# Mutating a nanobody against an extradiol dioxygenase domain

The target, an extradiol ring-cleavage dioxygenase class III subunit B domain from a bacterial protein: MSFDDTPLMPVVFVGHGTPMNAIEDNEFVHEWNRLGSELPRPRAILCVSAHWETRGTFVTAMDMPKTIHDFYGFPRELYNQRYAAPGSEELSAIVKDHVKTVELDYEWGLDHGSWSVLKHIYPSADIPVVQLSIDHFKGPQYHYELARELFFSPL

The starting nanobody: DVQLVESGGGLVQPGGSLRLSCAASGRTDRIFAMGWFRQAPGKEREFVVAISWSGETYDAVSLEGRFTISRDNAKNTVYLQINSLRPEDTAVYYCASANHLSPGGYLLEELYNYWGQGTLVTVSS

Here is the predicted structure of the unmutated complex.
């Protein structure tokens, strides 16, 4: 870690595989467990899930996001999974303040693209999680610039 | 909030056709997709067809293409064209809208935020 004025939290990009990884014991799950033991513990997590597409850009703002079972044709055990991490009104407000195009959402929750991985990285579900949507009508450059704005914007 | 009002249901003979309408009002600028579900007596509600705001359509394979969704130029109204009606198509047809979807989630009713009251289609000779 560099000795600049502010320590940087890591940005992590992971593939979640199938929804079944939420309940299986395999090499992907083992790597996610290892990642959780190696990462610094964050105050909150901003998660961009490929499974949340919207018209415009939204960030979840509810206090207790629901666990969304956004898949089809899987065993009942998978539909019983819950990841009861809290939301973060504070983080949502920061995101909205830094990115003018962002609006608050109170209807979504944690879709399986986020909770199926997070349950293995941070199994206690005690770190607040906020999701940021993908604007279906914008390309990769828009999303790249949005991420840069969040990272480099003064607080 | 979005309010959805279905119309066009009624009694038709087997082999006939029917066109249902669903008008959306209220906060419609965030609608990502609209779709149709149906519930036959004594059965669970099932997905019929959906259309995204970009114009992509998704239909239940089991309905063999007899159900076609379209959106008008106002983009606040969708239509369900039902052709070659069969007695098993008798159901209450519900319009629904979603402000967000997962890829492949168009058939999942829990992802639809707003629902109409439904319109009854009865197919009998």
């Amino acid at each position: 870690m560099s000795f600049d004025d502010t320590p940087l939290m890591p940005v992590v990009f992971v593939g979640h595989g199938t929804p079944m990884n939420a309940i299986e014991d395999n090499e992907f799950v083992h790597e996610w467990n290892r990642l959780g033991s190696e990462l610094p513990r964050p105050r909150a997590i901003l998660c961009v899930s490929a499974h949340w597409e919207t018209r415009g850009t939204f960030v979840t703002a509810m206090d207790m996001p629901k666990t969304i079972h956004d898949f089809y044709g899987f065993p009942r055990e998978l539909y019983n999974q819950r990841y009861a991490a809290p939301g973060s009104e504070e983080l949502s407000a920061i995101v909205k303040d830094h990115v003018k195009t962002v609006e608050l959402d109170y209807e979504w929750g944690l879709d399986h693209g986020s909770w199926s991985v997070l349950k293995h990285i941070y199994p206690s579900a005690d770190i607040p999680v906020v999701q940021l949507s993908i604007d279906h009508f914008k390309g990769p450059q828009y999303h790249y610039e949005l991420a840069r704005e969040l990272f480099f914007s003064p607080l | 909030d979005v309010q959805l009002v279905e119309s066009g249901g009624g009694l038709v003979q087997p082999g006939g056709s029917l066109r249902l309408s669903c008008a959306a009002s209220g906060r419609t600028d965030r609608i990502f997709a609209m779709g149709w579900f149906r519930q036959a007596p004594g059965k669970e509600r099932e997905f019929v067809v959906a259309i995204s705001w970009s114009g992509e359509t998704y239909d239940a394979v089991s309905l063999e293409g007899r159900f076609t969704i379209s959106r008008d130029n106002a983009k606040n109204t969708v239509y369900l064209q039902i052709n070659s009606l069969r007695p098993e198509d008798t159901a209450v047809y519900y319009c629904a809208s979603a402000n967000h979807l997962s890829p492949g989630g168009y058939l999942l009713e829990e992802l639809y935020n707003y629902w109409g009251q439904g319109t009854l289609v009865t197919v009998s000779s």

The site consists mostly of target loops, around His51 to Arg55, Ile68 to Tyr72, Glu107 and Trp108, and His136 and Phe137. It mixes aromatic rings with charged groups. Residues are numbered sequentially along each chain, not by an antibody scheme, and all mutations are in the nanobody. Every structure and effect on binding described here is a computed estimate, not a measurement.

1. Ile31Glu + Phe32Lys + Trp53Asp is expected to be a much weaker binder than the start. Phe32 in CDR1 lay against target Glu53, Thr54, His136 and Phe137, and Trp53 in CDR2 against target Arg55 and Phe137. With charges replacing three hydrophobic side chains, no reliable binding mode emerges.

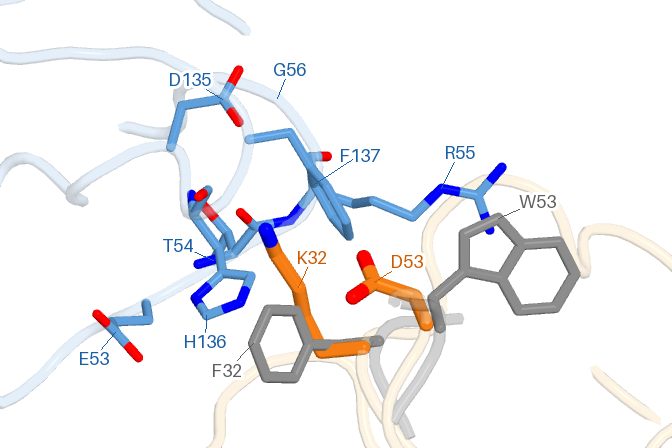
Phe32Lys and Trp53Asp laid onto the earlier pose, with old side chains gray, new ones orange and target residues, including Arg55 and Phe137, blue. These views use one predicted model apiece and draw its polar contacts as dashes; the discussion ignores those that don't recur across predictions.

2. With Phe32Trp + Ser102Asn + Leu108Pro, predicted affinity decreases. In CDR3, Ser102 hydrogen-bonded to target His51 and Asp70, while Leu108 covered target Asp70 to Tyr72. The variant cannot be placed with confidence, and crowding or a proline-distorted loop could be responsible.

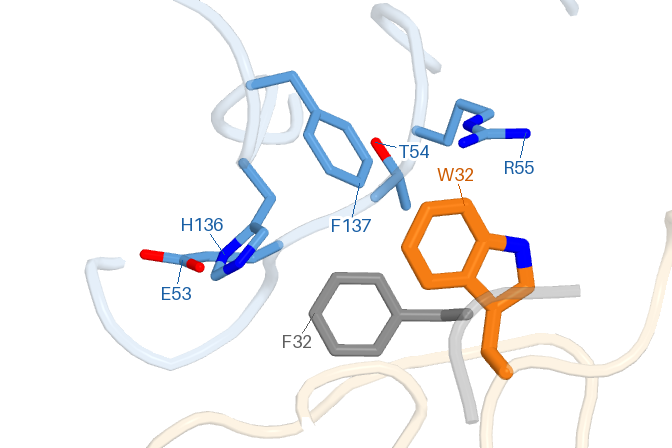
Phe32Trp near target Glu53, Thr54, His136 and Phe137.

3. Leu101Phe improves the modelled interface. This CDR3 position keeps its backbone hydrogen bond to target Glu53, and the ring now also rests against that residue, probably burying more surface. Nanobody Arg30 gains a salt bridge to target Glu107, though a few other CDR3 contacts lapse. This becomes the running best.

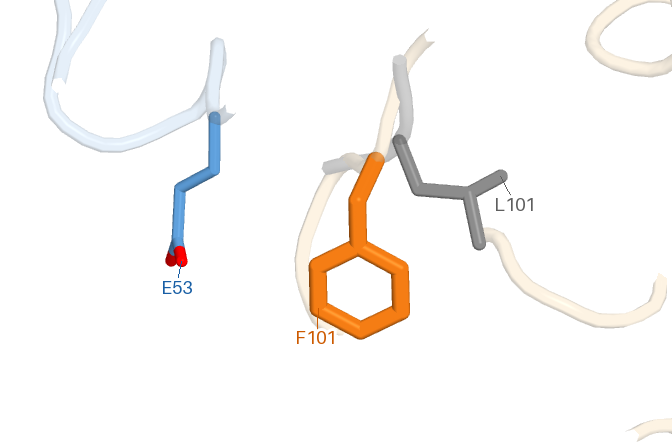
Leu101Phe beside target Glu53.

4. Ile31Thr leaves predicted affinity about level. Both residues bond to target Arg55 through the backbone, which may explain why the side chain matters little. The mutation is not kept.

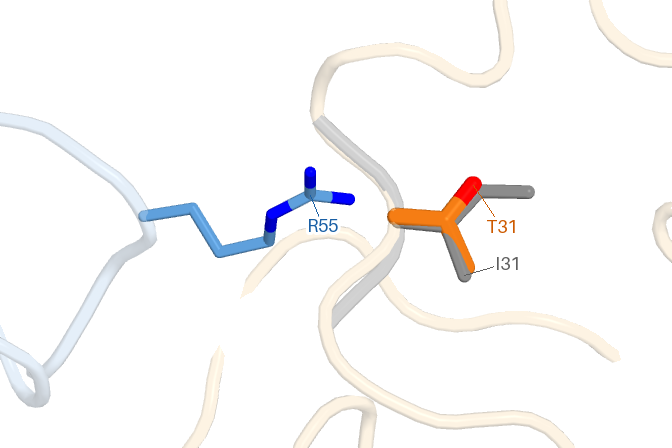
Ile31Thr beside target Arg55.

5. Phe32Gln + His100Leu + Ser102His is far inferior by the score. His100 in CDR3 hydrogen-bonded to target Trp52 and Glu107, which a leucine side chain cannot do. Phe32's packing surface and Ser102's small hydroxyl go too, and the model finds no convincing pose.

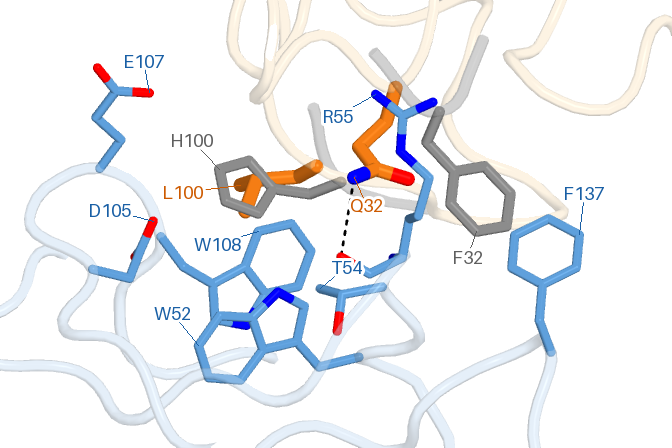
His100Leu and Phe32Gln with target Trp52, Glu107, Trp108 and Phe137.

6. Leu111Ser makes the modelled interface deteriorate sharply. The CDR3 leucine leaned on target Trp108, whereas serine makes no lasting contact, and nanobody Phe101 also slips off target Glu53. Hydrophobic bulk beside the indole ring seems important.

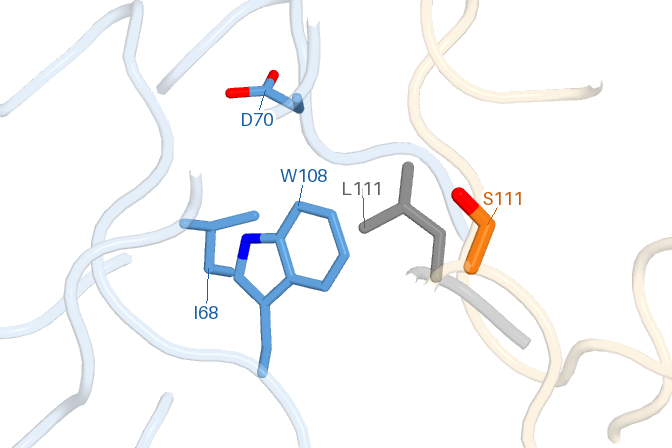
Leu111Ser near target Ile68, Asp70 and Trp108.

7. For Trp53Phe + Asn99Phe + His100Arg, predicted affinity falls steeply. Phe53 retains the tryptophan's contacts, but Phe99 gives up a hydrogen bond to target Glu107 and only grazes the surface. Arg100 forms a salt bridge with that glutamate yet loses the bond to target Trp52. The two CDR3 mutations are the likelier culprits.

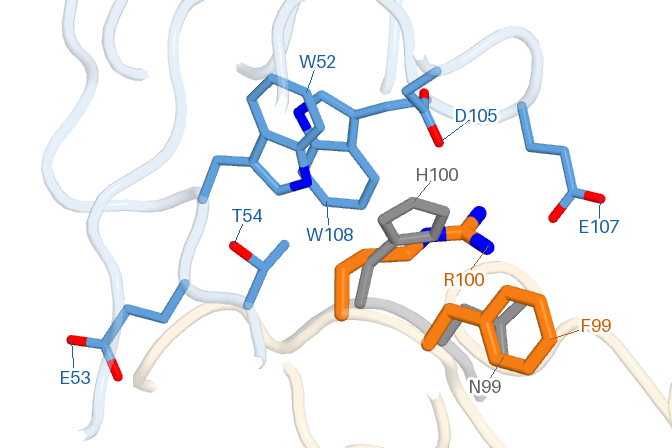
His100Arg and Asn99Phe with target Trp52, Glu107 and Trp108.

8. Phe101Ser is expected to be a weaker binder. The backbone bond to target Glu53 survives, but the packing against it disappears. Serine and leucine both trail phenylalanine here, suggesting that the ring itself contributes.

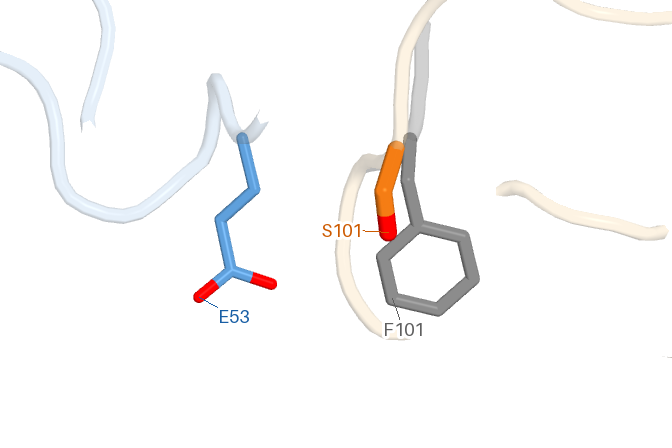
Phe101Ser beside target Glu53.

9. Phe32Arg alone causes a large decrease in predicted affinity. No dependable pose remains, although target Glu53 offers an opposite charge nearby. The patch formed with target Thr54, His136 and Phe137 apparently suits a nonpolar side chain better than a long, charged one.

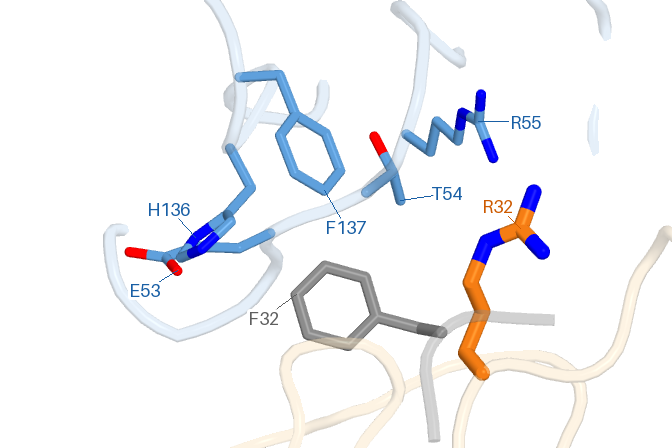
Phe32Arg near target Glu53, Thr54, His136 and Phe137.

10. Ser54Asp + Leu111Phe is roughly equal by the score. Asp54 in CDR2 stays against target Phe137 and adds a hydrogen bond to target His136, while Phe111 trades target Trp108 for Asp70. Nanobody His100 and Ser102 each lose a hydrogen bond, so gains and losses may cancel. Neither mutation is kept.

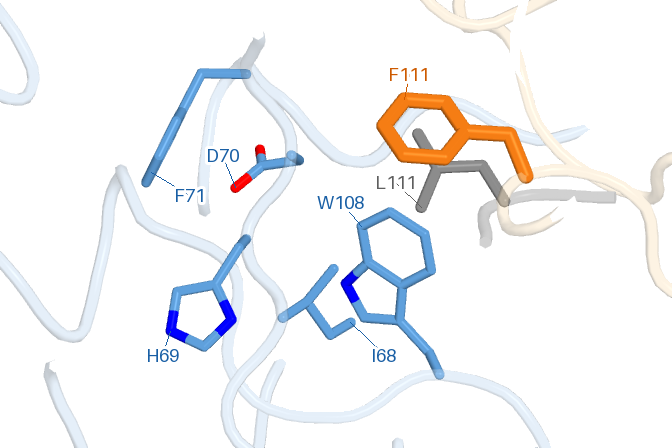
Leu111Phe near target Asp70 and Trp108.

11. With Trp53Asn + Ser102Tyr, the modelled interface deteriorates greatly. Asn53 scarcely reaches target Arg55 and Phe137, which the tryptophan covered. Tyr102 loses serine's bonds to target Asp70 and the His51 backbone, perhaps because its hydroxyl sits too far out. Either loss could account for the result.

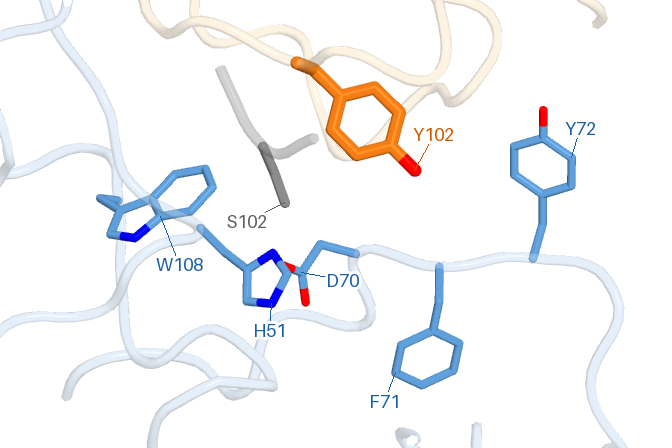
Ser102Tyr near target His51, Asp70 and Tyr72.

12. Ile31Thr + Trp53Phe + Pro103Arg increases predicted affinity. Thr31 and Phe53 preserve the earlier contacts with target Arg55 and Phe137. In CDR3, Pro103 lay against target His51, whereas Arg103 just brushes target Glu53. Charge attraction might help, but the contacts do not explain the gain. All three mutations enter the running best.

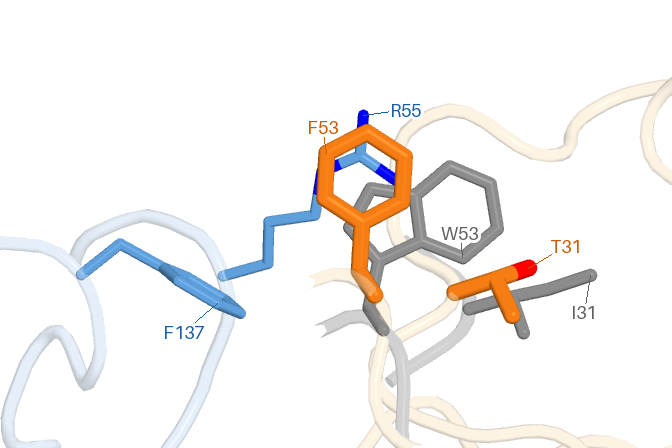
Trp53Phe and Ile31Thr beside target Arg55 and Phe137.

13. Ser54Pro is inferior by the score. Proline touches target His136 as well as Phe137, but nanobody Arg30 swaps its salt bridges with target Asp105 and Glu107 for one with target Glu103, and nanobody Asn99 lets go of Glu107. A stiffer CDR2 may shift the whole fit.

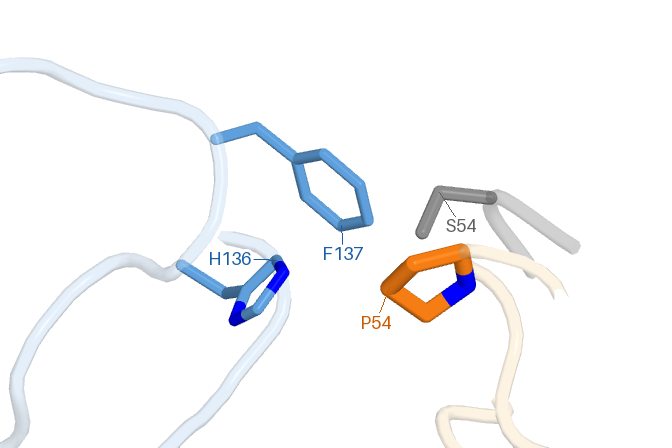
Ser54Pro beside target His136 and Phe137.

14. Under Arg103Tyr, predicted affinity hardly moves. A glancing contact with target Glu53 gives way to equally faint ones with target His51 and Asp70, so a positive charge seems dispensable here. Arg103 stays.

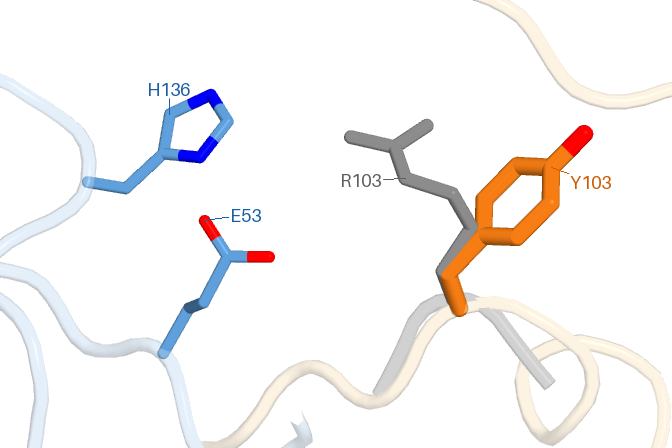
Arg103Tyr with target Glu53 and His136.

15. Thr31Gln + His100Leu is expected to be a far weaker binder. Gln31 keeps the backbone bond to target Arg55. Leu100 still sits against target Trp52 and Trp108 but forms neither of histidine's hydrogen bonds. That loss is the more plausible cause, although the mutations are not tested separately.

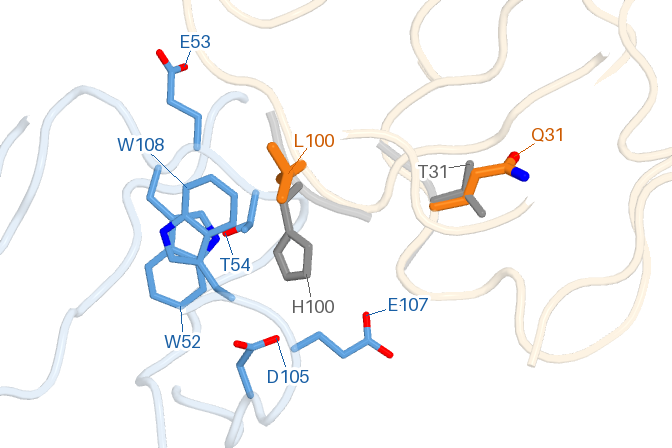
His100Leu and Thr31Gln with target Trp52, Glu107 and Trp108.

16. Asp29Trp + Arg30Phe + Phe32Asn lowers predicted affinity drastically. In CDR1, Asp29 made a backbone bond to target Arg55, and Arg30 lay on target Phe58 while pairing with target Asp105 and Glu107. With that positive charge removed and position 32 made polar, the pose becomes uncertain.

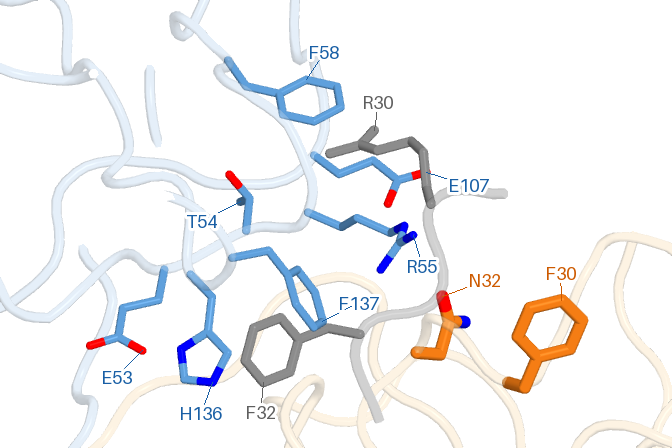
Phe32Asn and Arg30Phe with target Thr54, Phe58, Glu107 and Phe137.

17. With Phe32Val + Gly104Ser, the modelled interface improves. Valine stays nonpolar and fits against target Thr54, His136 and Phe137. Gly104 in CDR3 only skimmed the target, but serine hydrogen-bonds to target His51 and to both the side chain and backbone of Asp70. Nanobody Ser52 and Ser54 gain bonds to target His136, while Arg30 and Asn99 release target Glu107. The credit cannot be divided, and both mutations join the running best.

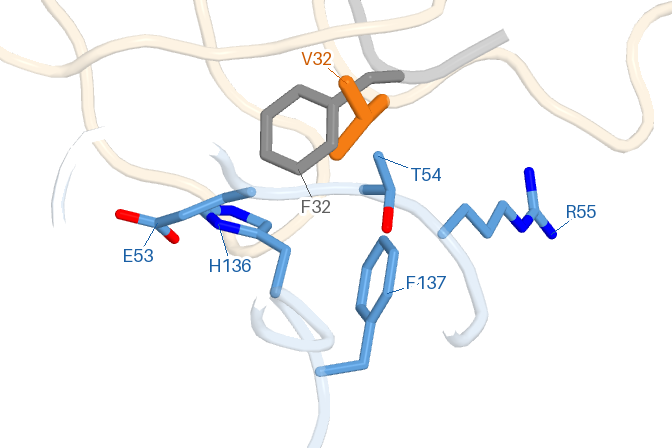
Phe32Val beside target Thr54, His136 and Phe137.

18. Leu108Thr is on a par by the score. Packing on target Asp70 is exchanged for a hydrogen bond to the backbone of target Phe71, apparently an even trade. Leu108 stays.

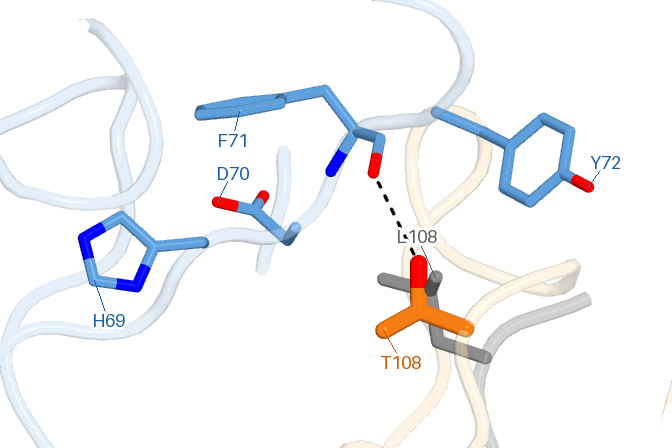
Leu108Thr near target Asp70 and Phe71.

The overall best is design 17, which carries Ile31Thr + Phe32Val + Trp53Phe + Leu101Phe + Pro103Arg + Gly104Ser. Its interface is modelled with confidence, and it is expected to be a much stronger binder than the start.

Its sequence: DVQLVESGGGLVQPGGSLRLSCAASGRTDRTVAMGWFRQAPGKEREFVVAISFSGETYDAVSLEGRFTISRDNAKNTVYLQINSLRPEDTAVYYCASANHFSRSGYLLEELYNYWGQGTLVTVSS

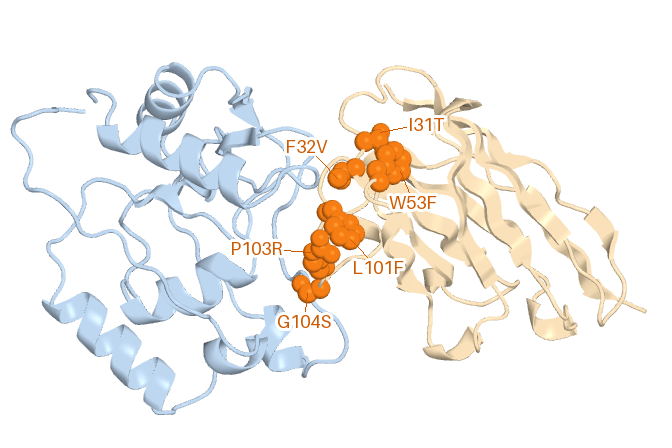
The final complex, with the target pale blue, the nanobody pale orange and side chains that differ from the start as orange spheres.

The predictions favor a binder whose CDR3 combines precise hydrogen bonds with hydrophobic packing. His100 bonds to target Trp52 and Glu107, and small hydroxyl side chains at 102 and 104 engage target His51 and Asp70. Position 101 does best with an aromatic ring against target Glu53. Position 111 appears to need hydrophobic bulk near target Trp108 and Asp70.

In CDR1 and CDR2, the favored designs have valine or phenylalanine at 32 and an aromatic residue at 53, facing the patch around target Phe137. They also retain Arg30, which ends up paired with target Asp105. Nanobody positions 31, 103 and 108 look more tolerant.

The clearest things to avoid, each tested alone, are arginine at 32, serine at 101 or 111, and proline at 54. Polar replacements at 32 or 53 and any replacement of His100 or Ser102 also look unfavorable, though that evidence comes from combined mutations.